Q: The target is oxaloacetate decarboxylase from Bacillota, possibly just one domain of it: MNQYEVEIDGKLYRVTIEEISENERTEPKNNNNNENNAQQQQASPSTEQAQPAPAPSSGSGQNVTAPMPGNIFKVLAQPGQSVKEGETVVVLEAMKMENEIVAPADGTISAVHVKEGQSVEADDVLFEL

The starting binder is a nanobody of 125 residues: QVQLVESGGGSVQAGGSLRLSCVASGDIYHINRFGWFRQAPGKEREGVAALLVETGTPYYADSVKGRFTVSLDNAKNTVYLQMNSLKPEDTALYYCAALVYTPYSSGSRVLYVYWGQGTQVTVSA

Predicted starting complex, target first:
Amino acid sequence: MNQYEVEIDGKLYRVTIEEISENERTEPKNNNNNENNAQQQQASPSTEQAQPAPAPSSGSGQNVTAPMPGNIFKVLAQPGQSVKEGETVVVLEAMKMENEIVAPADGTISAVHVKEGQSVEADDVLFEL
Amino acid sequence: QVQLVESGGGSVQAGGSLRLSCVASGDIYHINRFGWFRQAPGKEREGVAALLVETGTPYYADSVKGRFTVSLDNAKNTVYLQMNSLKPEDTALYYCAALVYTPYSSGSRVLYVYWGQGTQVTVSA
């Protein structure tokens, strides 16, 4: 049980201690860069303006949903696992084709809502970062 | 950014044929696959046929294999579903879908699916 801390600025660390002891130095800044990178690779951040609104893209707490009905063929990550942007987390089988659903940004999987073999509909939440 | 407009639905007697069309417009250059889905009353939406744009490779659900044919006219950006030997069980609202992978950071891709509004097919016994 790690209770390092509490907020300041208005929000802050979720109170659990386990995660951080000393500073991760600039690595957490890397996470922020990944958030930026998640847009820069398109070479024009203008698209993030479009707001098709995937969940709030603050880097964490992001829900990733199924883009179409299908069956979960594989679940390749579990809660607590670190992933990078573009890393396949779930494979959705639809129309007898496998569709890789990737992490939209670097982060740690906070929850996985599906199991292999499960049927899903469009917009069902598959996992959270 | 992709718009899909289906047409060609209607009523037909069992054993008859219909041809559905789906015209794609907008930002169509990244479409990876077209698909046809259907939803019968009281059932979940299910895949019927798909076509991989790069190779023209088709896929069919077992329930329609041999009766339905999917094809693509690249010059018109139109995907077709030819439905032959129709059965009452084929009655459903038929949707066209376009699957797009957005090119994103080297090696990353995000899948988006665009849907049409659906066109009704009714097959009378």

What is the site like?

A: On the target, it includes a methionine-rich patch of Pro67, Met68, Pro69, Met95 and Met97, with Asn99 and Val102 nearby. It also takes in the Glu85–Gly86 loop and the strand from Lys11 to Arg14. Both chains are numbered sequentially, without an antibody numbering scheme. Every structure and outcome here is a model's prediction, not a laboratory measurement.

Q: What does the replacement Leu99Lys do in the binder's CDR3?

A: The starting design has no reliable pose, so Leu99 has no known partner. Predicted affinity falls, and the start remains the running best. The lysine variant is not placed confidently either, leaving no contacts to explain the drop.

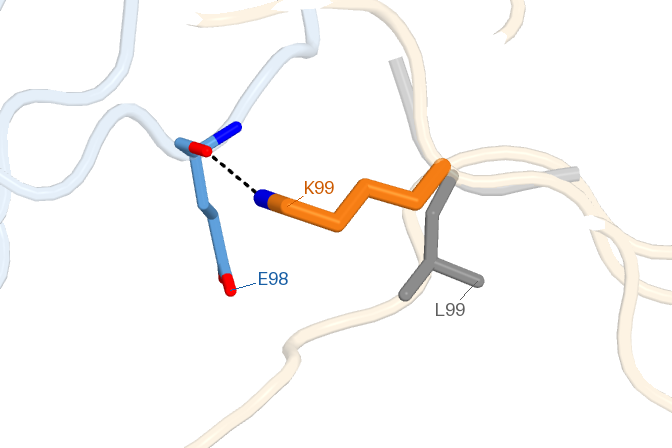
Leu99Lys near target Glu98, with the old side chain gray, the new one orange and target residues blue. Dashes in these pictures mark polar contacts in a single prediction; the text goes by what most predictions agree on, which may be fewer bonds.

Q: What about Leu99Trp + Ser108Gly, both in CDR3?

A: Neither old residue has contacts that can be trusted. The pair is predicted to be helpful and becomes the running best. A pose emerges in which Trp99 lies against target Met68 and Met97 and hydrogen-bonds to target Asn99, while Gly108 grazes target Gly86. Tryptophan plausibly suits this spot by offering a broad ring to the flexible methionines along with a hydrogen-bond donor, though the glycine may share the credit.

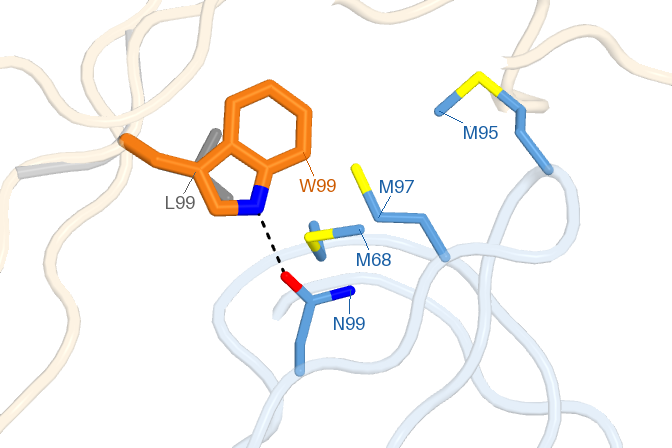
Leu99Trp beside target Met68, Met95, Met97 and Asn99.

Q: How does Pro103Tyr fare, also in CDR3?

A: Pro103 has no lasting contact with the target. Predicted affinity is about unchanged, so the replacement is not kept. Tyr103 does rest on target Lys11 and Tyr13 and forms backbone hydrogen bonds with target Leu12 and Arg14, while binder His30 in CDR1 meets Leu12. Added contacts do not necessarily improve a prediction.

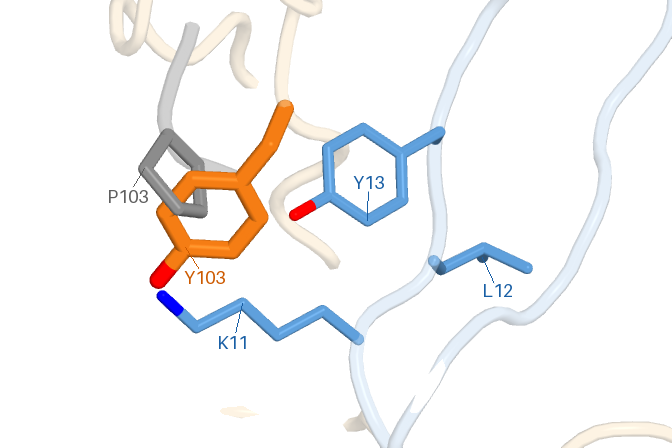
Pro103Tyr with target Lys11, Leu12 and Tyr13.

Q: And Val110Asn, further along that loop?

A: Val110 only brushes target Val102. The variant is superior by the score and becomes the running best. Asn110 touches Val102 just as lightly, but the pose shifts and binder Ser106 gains a hydrogen bond to the backbone of target Glu85. The benefit may therefore come indirectly, through how the loop sits.

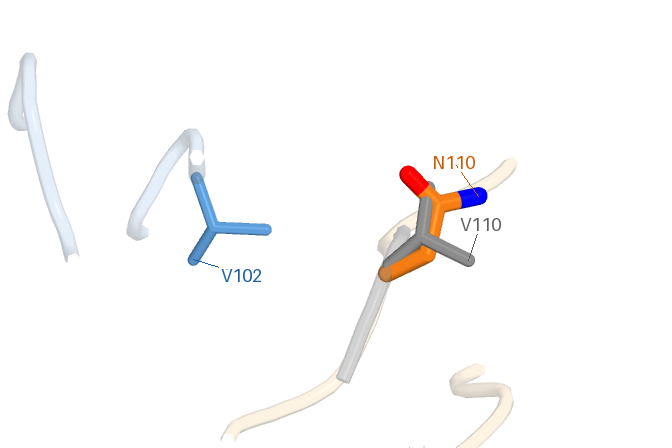
Val110Asn next to target Val102.

Q: What happens with Arg33Leu + Ala50Lys, in CDR1 and CDR2?

A: Arg33 leans on target Met97, and Ala50 on target Met95 and Met97. Predicted affinity falls sharply, and the running best stands. No dependable pose remains. A long, charged lysine may fit poorly where alanine meets the methionines, but losing the arginine could matter as much.

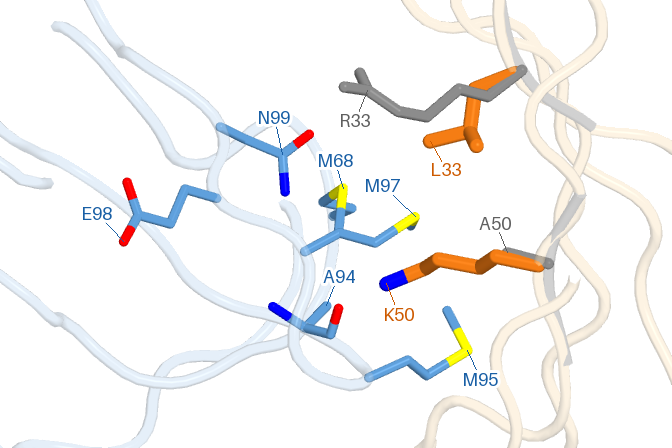
Arg33Leu + Ala50Lys with target residues including Met95, Met97 and Asn99.

Q: What comes of Trp99Val + Leu111Ser in CDR3?

A: Trp99 covers target Met68 and Met97 and bonds to target Asn99, while Leu111 sits against target Pro67 and Asn99. The pair is predicted to be very harmful and is dropped. Val99 hardly reaches Met68 and Asn99, and Ser111 hydrogen-bonds to the backbone of target Glu100. In the shifted pose, binder Asn110 presses on target Val102, but binder Ser106 loses a bond to target Glu85. The new contacts probably cannot make up for shrinking two hydrophobic side chains.

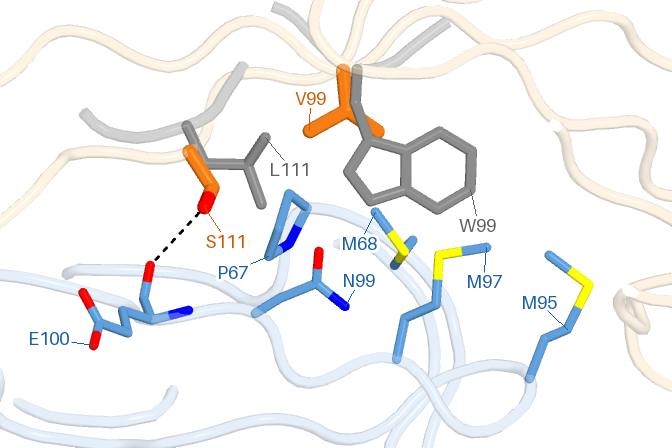
Trp99Val + Leu111Ser with target residues including Pro67, Met68, Asn99 and Glu100.

Q: How about Ala50Gly + Tyr104Met, in CDR2 and CDR3?

A: Ala50 touches target Met95 and Met97, and Tyr104 lies over target Glu85, Gly86 and Val102. This variant is far inferior by the score and is set aside. The pose moves, leaving Gly50 with only a slight touch on Met95. Met104 keeps Glu85 and Gly86 but trades Val102 for target Pro104. Losing either the alanine's methyl group or the tyrosine's flat ring could loosen the fit.

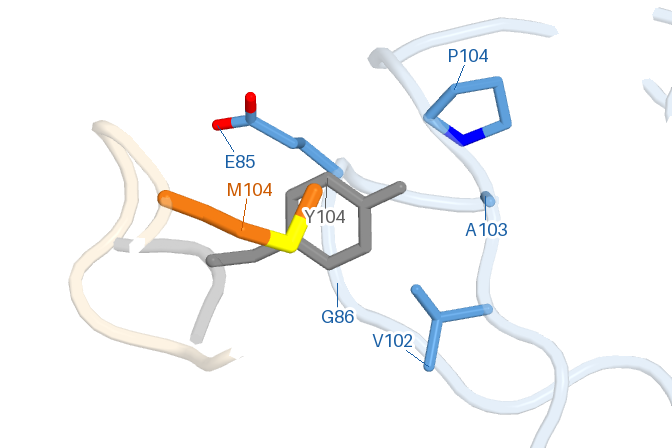
Tyr104Met with target Glu85, Gly86, Val102, Ala103 and Pro104.

Q: What does Tyr104His + Val113Tyr do within CDR3?

A: Tyr104 again starts on target Glu85, Gly86 and Val102, and Val113 rests on target Pro67. Predicted affinity falls steeply, so neither replacement is kept. The binder can no longer be placed with confidence. Histidine may cover too little of the target's loop, or tyrosine may crowd Pro67.

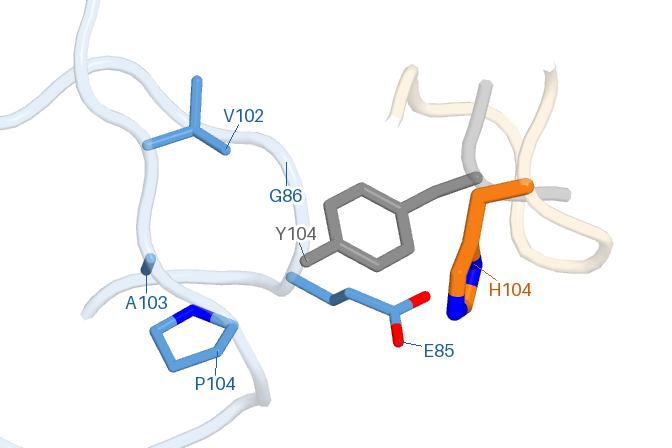
Tyr104His with target Glu85, Gly86, Val102, Ala103 and Pro104.

Q: And Val100Arg alone, in the same loop?

A: Val100 makes no consistent contact with the target. The replacement is predicted to be strongly harmful and is discarded. The pose becomes uncertain, which direct contacts do not explain. The valine may support the shape of CDR3 beside binder Trp99.

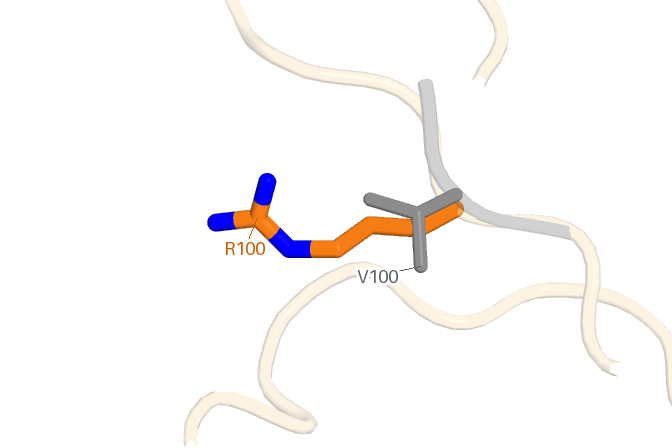
Val100Arg, with no target residue close enough to be drawn.

Q: What is predicted for Ser106Tyr + Leu111Asn, both in CDR3?

A: Ser106 hydrogen-bonds to the side chain and backbone of target Glu85, and Leu111 contacts target Pro67 and Asn99. The variant is much inferior by the score, and the running best holds. No trustworthy pose emerges. Tyrosine may be too long to reproduce serine's bonds, and asparagine, like serine earlier, may be too polar to replace leucine against the proline.

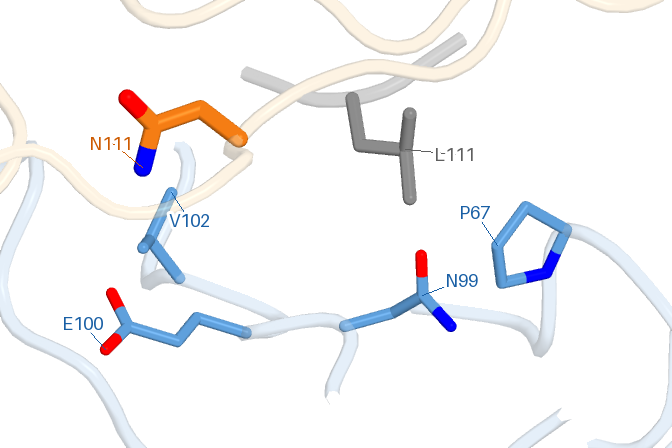
Leu111Asn with target Pro67, Asn99, Glu100 and Val102.

Q: How does Arg33Tyr + Gly108Thr turn out, in CDR1 and CDR3?

A: Arg33 lies along target Met97, and Gly108 skims target Gly86. Predicted affinity falls a long way, and the pair is rejected. Again the model settles on no pose. A rigid ring may not follow arginine's path, or threonine may restrict a bend that glycine allows.

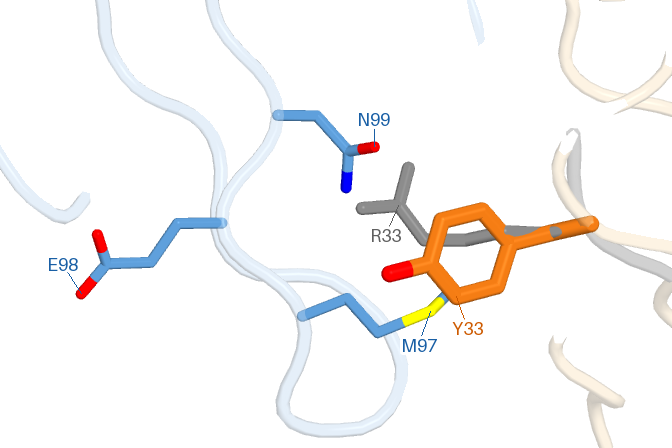
Arg33Tyr with target Met97, Glu98 and Asn99.

Q: What about Thr57Lys + Pro103Tyr, in CDR2 and CDR3?

A: Neither old residue touches the target steadily. Predicted affinity rises, making this the running best. Lys57 finds no stable partner, while Tyr103 settles on target Lys11 and Tyr13, and binder His30 on target Leu12. The pose shifts, and binder Ser106 keeps only its bond to the backbone of target Glu85. Pro103Tyr made little difference before Asn110 was present, so the gain could reflect the lysine, the changed background or the combination.

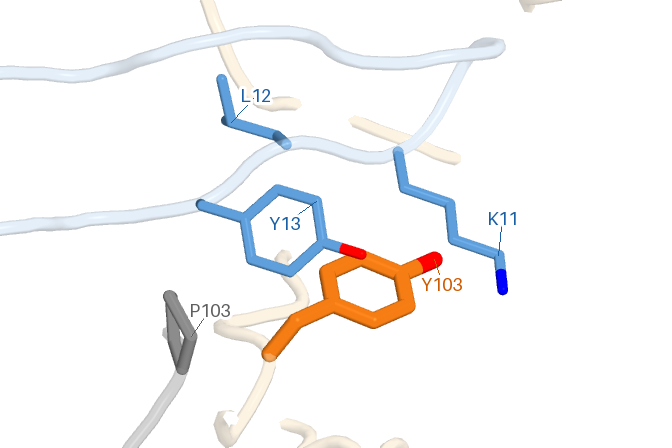
Pro103Tyr with target Lys11, Leu12 and Tyr13.

Q: What follows from Arg33Ile + Pro58Thr, in CDR1 and CDR2?

A: Arg33 still contacts target Met97, while Pro58 has no regular partner. The pair is predicted to be severely harmful and is not adopted. As in the earlier rounds that replace Arg33, the pose becomes unreliable. This suggests that its long, flexible, charged side chain matters, although a second replacement accompanies it each time.

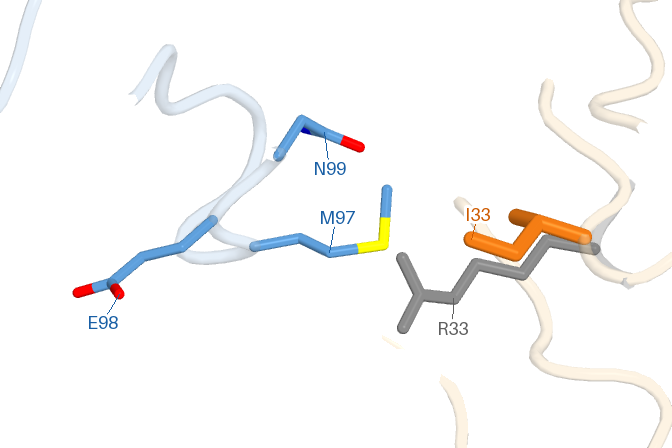
Arg33Ile with target Met97, Glu98 and Asn99.

Q: And Ser106Gly + Gly108Tyr in CDR3?

A: Ser106 bonds to the backbone of target Glu85, and Gly108 just reaches target Gly86. The result is far inferior by the score, leaving the running best in place. Gly106 loses steady contact, while Tyr108 lies on Glu85 and Gly86. As the pose shifts, binder Arg33 bonds to target Asn99 and binder Trp99 reaches target Met95. However, binder Tyr103 leaves target Lys11 and Tyr13, and binder Tyr104 leaves Gly86. The new ring may displace its neighbors from a loop that has also lost its serine anchor.

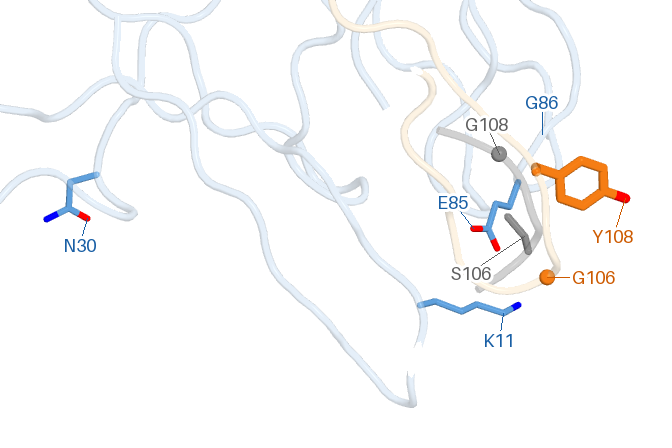
Ser106Gly + Gly108Tyr with target Lys11, Asn30, Glu85 and Gly86.

Q: What does Leu52Lys + Trp99Phe do, in CDR2 and CDR3?

A: Leu52 has no persistent target contact, whereas Trp99 engages target Met68, Met97 and Asn99. Predicted affinity falls heavily, and the pair is left behind. Lys52 also lacks a partner, and Phe99 keeps only Met68. Binder Ala50 and Tyr59 both lose target Met97, though Tyr59 picks up target Met95 and Lys96, and binder Tyr101 bonds to Asn99. Phenylalanine's smaller ring and lack of a donor are a likely cause, but the lysine may contribute.

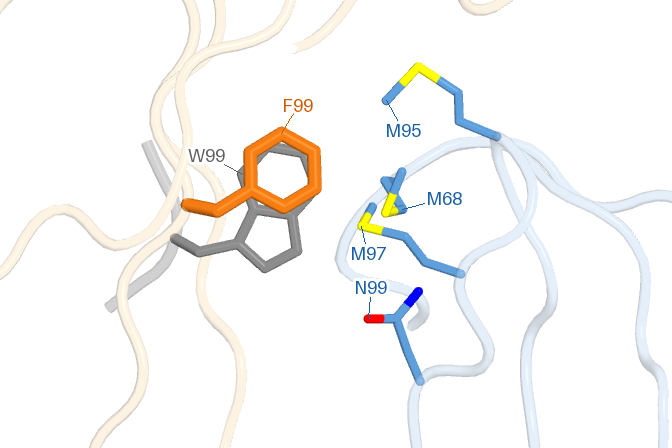
Trp99Phe beside target Met68, Met95, Met97 and Asn99.

Q: Which design is best overall?

A: The one carrying Thr57Lys + Leu99Trp + Pro103Tyr + Ser108Gly + Val110Asn. It is far superior to the start by the score, with a moderately confident predicted interface. Its sequence is: QVQLVESGGGSVQAGGSLRLSCVASGDIYHINRFGWFRQAPGKEREGVAALLVETGKPYYADSVKGRFTVSLDNAKNTVYLQMNSLKPEDTALYYCAAWVYTYYSSGGRNLYVYWGQGTQVTVSA

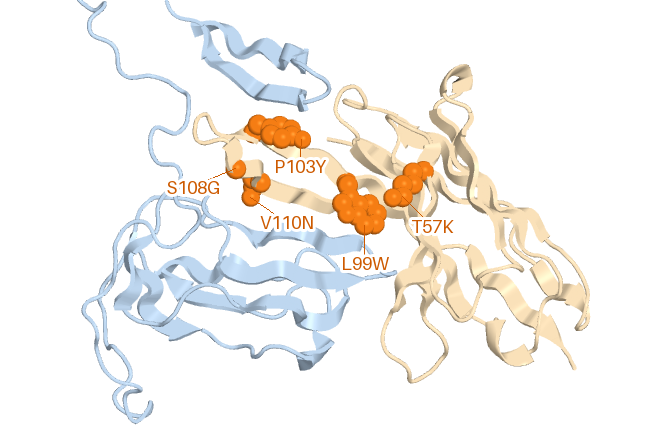
The whole final complex, with the target pale blue, the binder pale orange and side chains that differ from the start as orange spheres.

Q: What does this target want from a binder?

A: The predictions favor close packing over its methionine and proline patch. Binder Trp99 supplies a large ring and a hydrogen bond to target Asn99. Binder Arg33, Ala50 and Tyr59 surround target Met97, while hydrophobic Leu111 and Val113 cover target Pro67. The binder's framework adds Phe37, Arg45 and Trp115 around target Pro69, though none is varied here. Framework Glu44 sits near the like charge of target Glu121, a possible liability that remains untested.

At the target's Glu85–Gly86 loop, the predictions favor a binder with tyrosine at 104, a small hydrogen-bonding serine at 106 and glycine at 108. They also favor Asn110, and Lys57 together with a Tyr103 that reaches target Lys11 and Tyr13.

They disfavor smaller side chains at binder position 99, polar ones at 111, bulk at 108, arginine at 100, and replacing Arg33, Ala50 or Tyr104. Most of these lessons come from paired replacements, so each position's share remains uncertain.